Design review: a 63-residue minibinder on a helical face of a DUF3368 domain-containing protein

The most distinctive residue of this site is a tryptophan on a target helix, an aromatic surface set among charged side chains. The target is a DUF3368 domain-containing protein from candidate division MSBL1, and the binder is a small helical protein. All structures and outcomes below are computed, not measured, so every statement about binding is a prediction, and whether any of these designs really binds is unknown.

Target sequence: MKDSRTFIDASTIIALASIGELNFLKKIFEEINITPHVRSEILVENYPETNRISEAIGEWMKVIEINENNLKKYEKHGLGKGESSIIDIARKDDRLVLDDPVARNVAKVNGLNFTGLIGLIVEASHAGLISSERGKKILDKLSSSDFRMTSELYNWAIKRL

Starting binder sequence: MSGLSFEEKREAVIDYAIRNYPGITDPTDFANLDPKEKREVAQAAARELGLTDEDVAAILAYR

Co-folded model of the target and the binder:
Amino acid sequence: MKDSRTFIDASTIIALASIGELNFLKKIFEEINITPHVRSEILVENYPETNRISEAIGEWMKVIEINENNLKKYEKHGLGKGESSIIDIARKDDRLVLDDPVARNVAKVNGLNFTGLIGLIVEASHAGLISSERGKKILDKLSSSDFRMTSELYNWAIKRL
Amino acid sequence: MSGLSFEEKREAVIDYAIRNYPGITDPTDFANLDPKEKREVAQAAARELGLTDEDVAAILAYR
């Protein structure tokens, strides 16, 4: 897995920071990659862990430079700049964490590897990186937050912790 | 497959989809498939799992 990179969208980082669970990402990846547009999105708003985001940038959240000229082709799909920048620079062996259905569909059409935050939590539990009890706490906090999670997705995840 | 609830049958189809189709990573991805692709996936799963046409129709009509 030496050459593969993990890119994380702003919505995932915001969701975790908003519930005090930003360290989940550090624990399972050791290092993640973001784009300058994702950095701008996660730094503009106040979250319970806003200071921890600032500290993580440059430490375990690496900012990967992009070519702004490449982003125009994604505007017609209705993607935000954060999602567009991730999809533009991604390679086929990179791993993307995307929760927006439009972003996932564009990634799928481009043959990119992706998952969502909930699938990531299940995977972390299966890998023994978090306990099932810890996974349940994170899922419960997300279900009470602004993060969009259907009861079907929640129940699917709970059964697989 | 008699004795399984609708929910259990749908979950089995989704698990089949996750195993066999890149780009279907969770129930949300399955739910958001375009109708033609969702039908194809559900029909393939039904052949593997022994589900009826009625089961497939119910799964495709869900939400």

The tryptophan is the target's Trp156. Near it on the target's helices lie Glu152, Leu153, Asn155, Lys159 and Arg160. Pro101, Arg104 and Lys108 form a second helical patch, and Phe114, Thr115 and Gly116 sit in a loop. In the starting model, the binder's helix 1 places Ile18 against Trp156, pairs Arg10 with Glu152, Glu11 with Lys159 and Arg160, and Asp15 with Arg160. The loop after that helix sets Thr25 against Phe114 and Asp26 beside Arg104, Leu153 and Trp156. Helix 2 begins with Pro27, which rests on Glu152, Leu153 and Trp156, followed by Asp29, which pairs with Arg104. On helix 3, Glu37 forms a salt bridge with Lys108.

Trial 1 makes the substitution T28S at the start of the binder's helix 2. Predicted affinity is essentially unchanged, and the working design stays as it is. Thr28 makes only slight contact with the target's Arg104 and Leu153, and Ser28 does the same. Serine keeps the hydroxyl and loses one methyl group, which probably matters little at so light a contact. Glu11 no longer lies against Arg160 in this model, with no visible effect on the outcome.

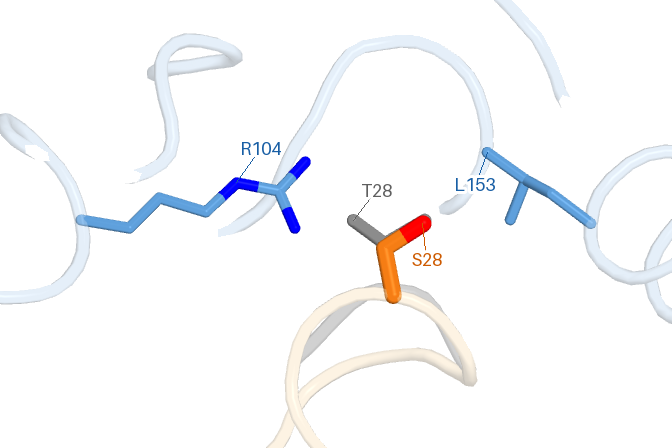
Close-up of T28S, with the old side chain in gray, the new one in orange and the target's Arg104 and Leu153 in blue. These views use one predicted model apiece and draw its polar contacts as dashes; a bond that most other predictions lack is treated as absent in the text.

Trial 2 makes the substitution E11H on the binder's helix 1. The new version is predicted to bind better than the working design and replaces it. Glu11 had formed salt bridges with the target's Lys159 and Arg160; His11 gives those up and lies against Trp156 instead. Elsewhere, the binder's Glu7 now pairs with Lys159, and Arg10 lies against Glu152 in addition to its salt bridge. A likely reason for the gain is that an aromatic ring suits the tryptophan, while Glu7 keeps a negative charge near Lys159.

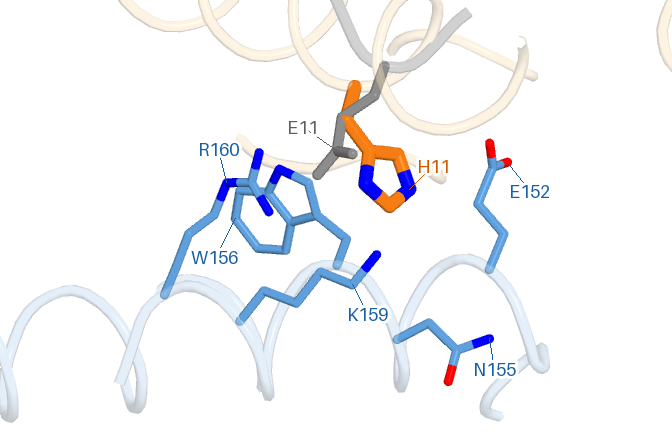
Close-up of E11H with the target's Glu152, Asn155, Trp156, Lys159 and Arg160.

Trial 3 combines G23D, D26G, L33T and E37W. The group comes out far behind the working design, which is kept, and the prediction no longer settles on a reliable placement for the binder. Before the change, Asp26 paired with the target's Arg104 and touched Leu153 and Trp156, and Glu37 paired with Lys108. Gly23 and Leu33 made only light contact, with Phe114 and Lys108 respectively. The group removes two acidic side chains that faced basic residues, which may contribute to the loss, but the trial cannot say which substitution is responsible.

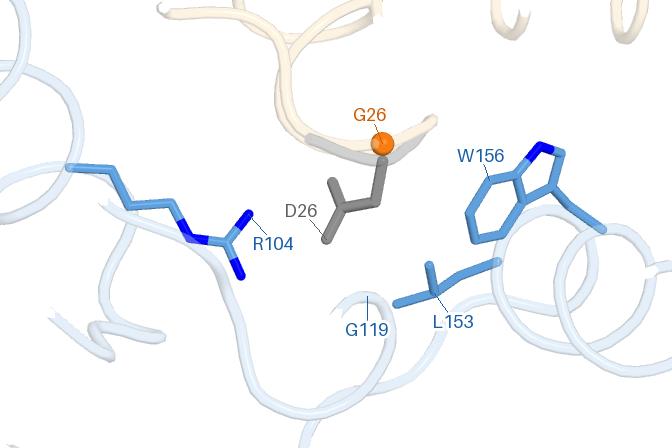
Close-up of D26G, laid onto the earlier design's pose, with the target's Arg104, Gly119, Leu153 and Trp156.

Trial 4 makes the substitution P22A in the loop after the binder's helix 1. It leaves the predicted binding about level, so the working design does not change. Pro22 has no steady contact with the target, and Ala22 only brushes Lys108. The model also shows His11 hydrogen-bonding to Glu152 and Asp29 lying against Arg104, yet these extra contacts bring no predicted gain. Both side chains are small and uncharged, which fits a quiet exchange at the edge of the interface.

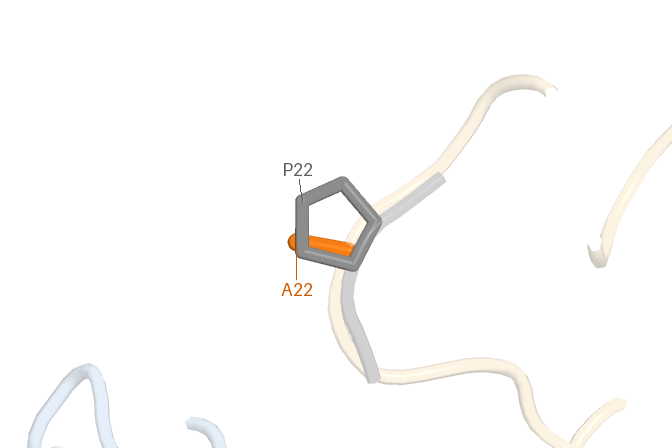
Close-up of P22A, where no target residue is close enough to be drawn.

Trial 5 combines R10W, I18L, G23R and D26Q. The modelled interaction becomes far weaker, with no dependable pose, and the working design is retained. Arg10 had paired with the target's Glu152, Ile18 had rested on Trp156, and Asp26 had bridged to Arg104 while touching Leu153 and Trp156. Gly23 had only grazed Phe114. Tryptophan and glutamine carry no charge, so neither can replace the salt bridge lost at its position; that is a plausible factor, though the four effects cannot be separated.

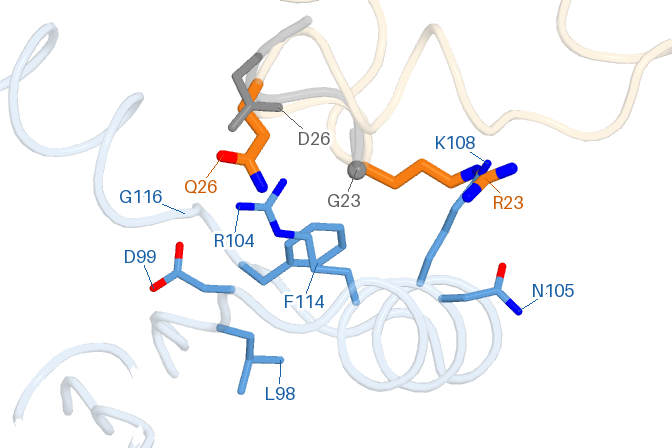
Close-up of D26Q and G23R, laid onto the earlier design's pose, with the target's Leu98, Asp99, Arg104, Asn105, Lys108, Phe114 and Gly116.

Trial 6 combines E7A, D29L, L33M and E37A. This is a far poorer predicted binder, again without a trustworthy pose, and the working design carries on. Three of the four positions held acidic side chains opposite basic target residues: Glu7 with Lys159, Asp29 with Arg104 and Glu37 with Lys108. Leu33 touched Lys108 only lightly. Losing three charge pairs at once is the likeliest explanation, although the weight of each remains unknown.

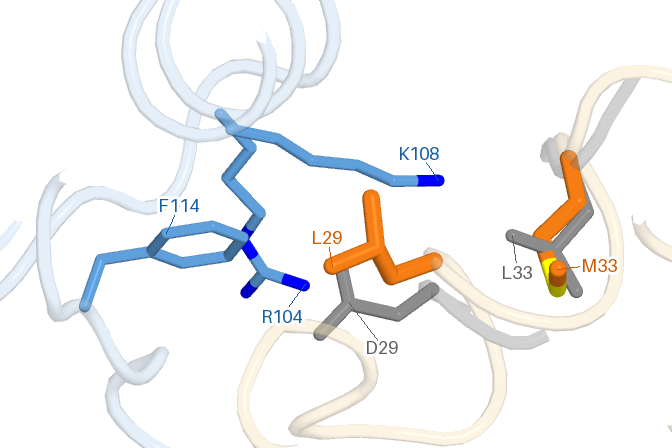
Close-up of D29L and L33M, laid onto the earlier design's pose, with the target's Arg104, Lys108 and Phe114.

Trial 7 makes the substitution N32Y at the binder's helix 2. The prediction is a draw, and the working design stands. Asn32 lightly touches the target's Pro101, whereas Tyr32 rests more fully against it. The larger aromatic side chain gains contact but no predicted affinity, and the contacts do not explain why.

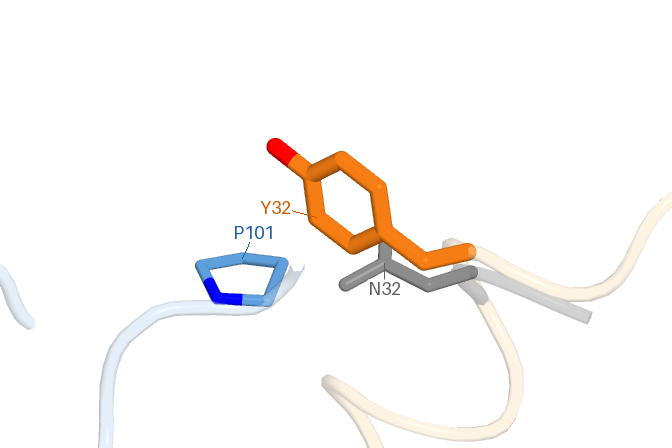
Close-up of N32Y with the target's Pro101.

Trial 8 makes the substitution R63Q at the binder's last residue. Predicted affinity does not move appreciably, and the working design is unchanged. Neither Arg63 nor Gln63 has a steady contact with the target, so removing this positive charge probably costs nothing at the interface.

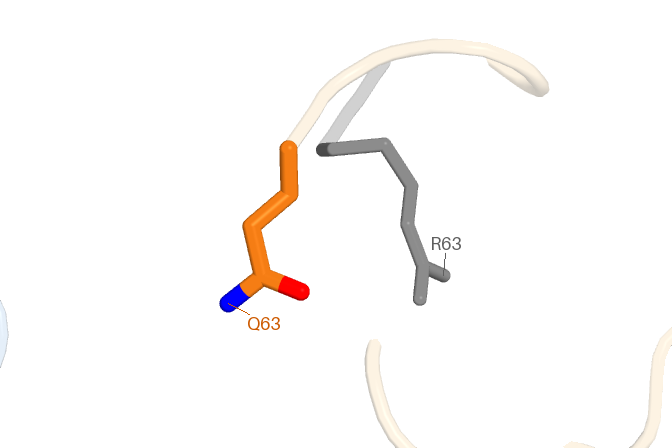
Close-up of R63Q, where no target residue is close enough to be drawn.

Trial 9 combines E7M, R10K, D15E and Y62W. The set is predicted to bind far worse, without a settled pose, and is not carried forward. Glu7 had paired with the target's Lys159, Arg10 with Glu152, and Asp15 with Arg160 while also hydrogen-bonding to Trp156. Tyr62 had only grazed Glu152. R10K and D15E preserve charge but change side-chain size and shape, while E7M removes a charge altogether. That last change may matter, but nothing here isolates it.

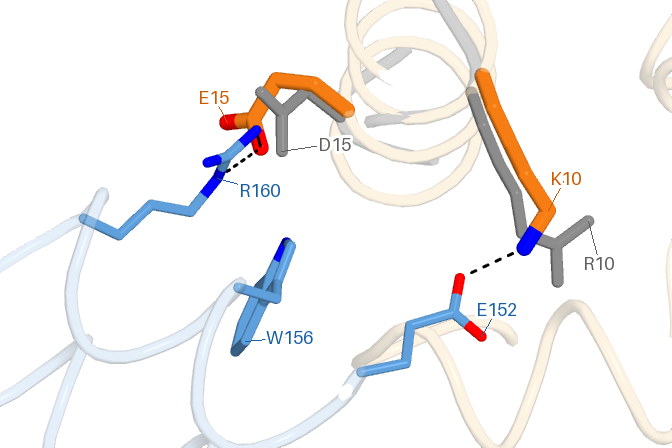
Close-up of D15E and R10K with the target's Glu152, Trp156 and Arg160.

Trial 10 makes the substitution G23V in the loop after the binder's helix 1. On its own it makes the predicted binding far worse, and the working design remains in place. Gly23 grazes the target's Phe114; Val23 makes fuller contact with both Phe114 and Lys108, while Arg10 no longer lies against Glu152. The added contact does not explain the loss. One possible reason is that valine lacks the backbone freedom of glycine.

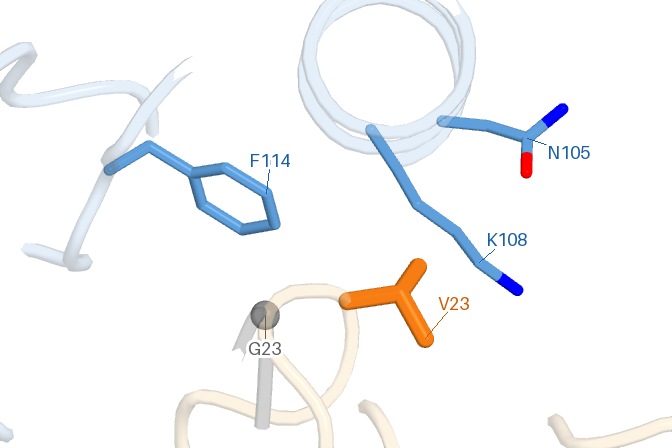
Close-up of G23V with the target's Asn105, Lys108 and Phe114.

Trial 11 combines H11M, R19E, P22A and A46G. Together they come out ahead in the prediction, and the combination becomes the working design. Met11 keeps the contact with the target's Trp156 that His11 had made, and Ala22 again brushes Lys108. Positions 19 and 46 have no steady target contact before or after. Methionine's flexible, largely nonpolar side chain suits an aromatic surface, but the gain belongs to the group. P22A made no difference when tried alone on the earlier design.

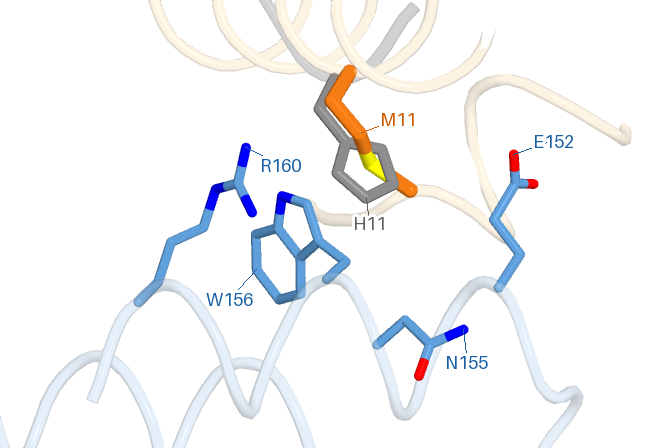
Close-up of H11M with the target's Glu152, Asn155, Trp156 and Arg160.

Trial 12 makes the substitution P27A at the start of the binder's helix 2. Predicted affinity decreases greatly and the pose is no longer reliable, so the working design is kept. Pro27 had rested on the target's Glu152, Leu153 and Trp156. Alanine is smaller and lacks the proline ring, so it probably covers less of that surface.

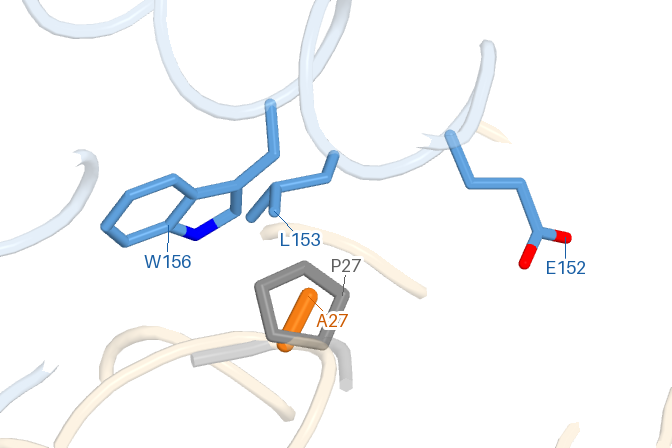
Close-up of P27A with the target's Glu152, Leu153 and Trp156.

Trial 13 makes the substitution I18L on the binder's helix 1. It is a poorer predicted binder, by a plain rather than a large margin, and is set aside. Both Ile18 and Leu18 lie against the target's Trp156, so the listed contacts do not explain the difference. The two side chains are equally nonpolar but branch differently, which suggests that shape matters here.

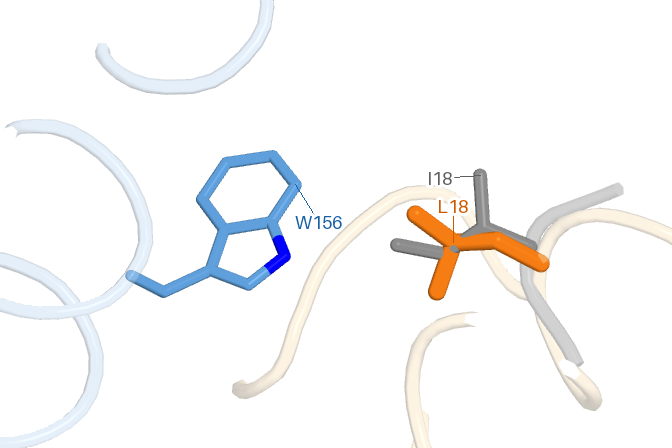
Close-up of I18L with the target's Trp156.

Trial 14 combines E7D, I18K, L33M and E37K. The modelled interaction is far weaker, and the working design stays. Lys18 still touches the target's Trp156, but Asp7 loses the pairing with Lys159, Met33 loses the light touch on Lys108, and Lys37 loses the salt bridge with Lys108. Placing a lysine where a glutamate had faced a lysine probably introduces repulsion, though the blame cannot be assigned to one substitution.

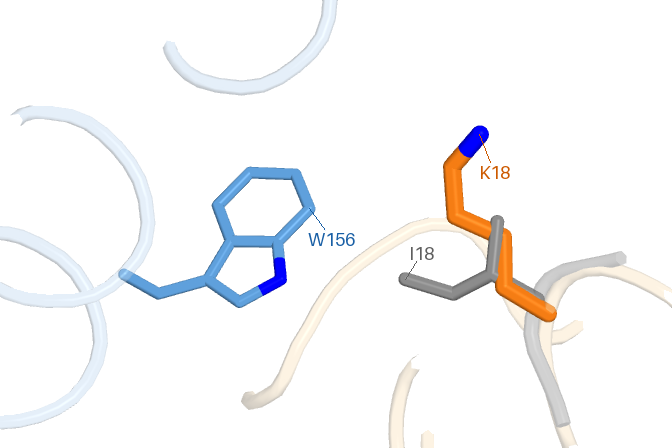
Close-up of I18K with the target's Trp156.

Trial 15 makes the substitution D34E in the loop before the binder's helix 3. The prediction shows no meaningful change, and the working design is left alone. Neither Asp34 nor Glu34 steadily contacts the target, and both carry the same negative charge, which fits the flat result.

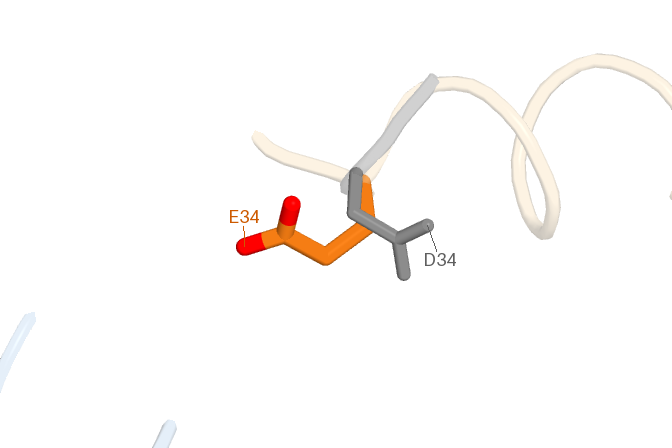
Close-up of D34E, where no target residue is close enough to be drawn.

Trial 16 makes the substitution A22L in the loop after the binder's helix 1. It is predicted to bind far worse, with no dependable pose, and the working design is not replaced. Ala22 had only brushed the target's Lys108. Leucine is much bulkier, and the likeliest reading is that this spot has little room for it.

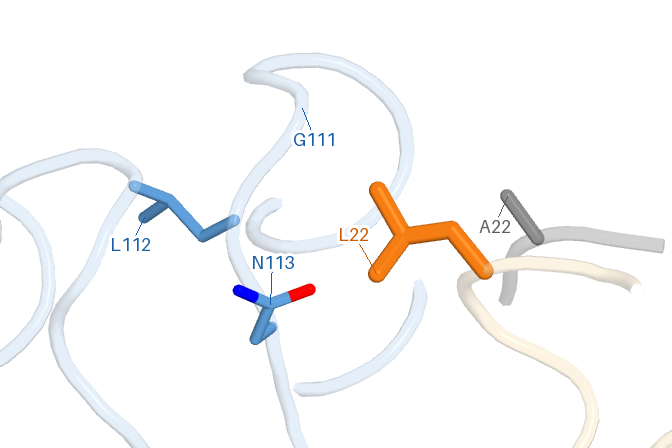
Close-up of A22L with the target's Gly111, Leu112 and Asn113.

The best design overall is therefore the one from trial 11, which differs from the start by E11M, R19E, P22A and A46G and is predicted to bind far better than it.

Final binder sequence: MSGLSFEEKRMAVIDYAIENYAGITDPTDFANLDPKEKREVAQAAGRELGLTDEDVAAILAYR

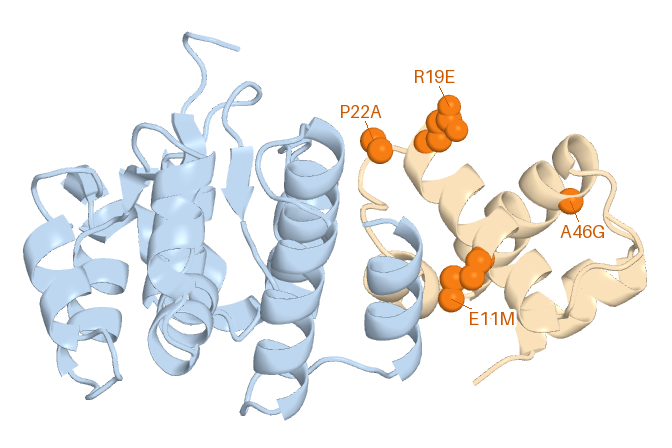
The whole final complex, with the target in pale blue, the binder in pale orange and the side chains that differ from the start shown as orange spheres.

What this target appears to want is a nonpolar centre on Trp156 with matched charges around it. At position 11, the predictions favor a side chain that lies on the tryptophan: histidine beats glutamate on its own, and methionine does better still, though only as part of a group. At position 18 they favor isoleucine; leucine alone is worse, and lysine appears only in a losing group. At position 27 they favor proline over alanine, clearly.

Around that centre, the final model sets acidic Glu7, Asp15, Asp26, Asp29 and Glu37 against the target's Lys159, Arg160, Arg104 and Lys108, and basic Arg10 against Glu152. Every group that altered any of these residues lost heavily, so keeping them is the cautious choice, but none was tested alone.

In the loop after helix 1, the predictions favor glycine at position 23 and something small at 22, where proline and alanine score alike and leucine fails. Thr28, Asn32, Asp34 and Arg63 tolerated the single substitutions tried. The main things to avoid are bulk at 22, valine at 23 and the loss of Pro27. Extra contact is also an unreliable guide: Val23 and Tyr32 both gained it without any predicted benefit.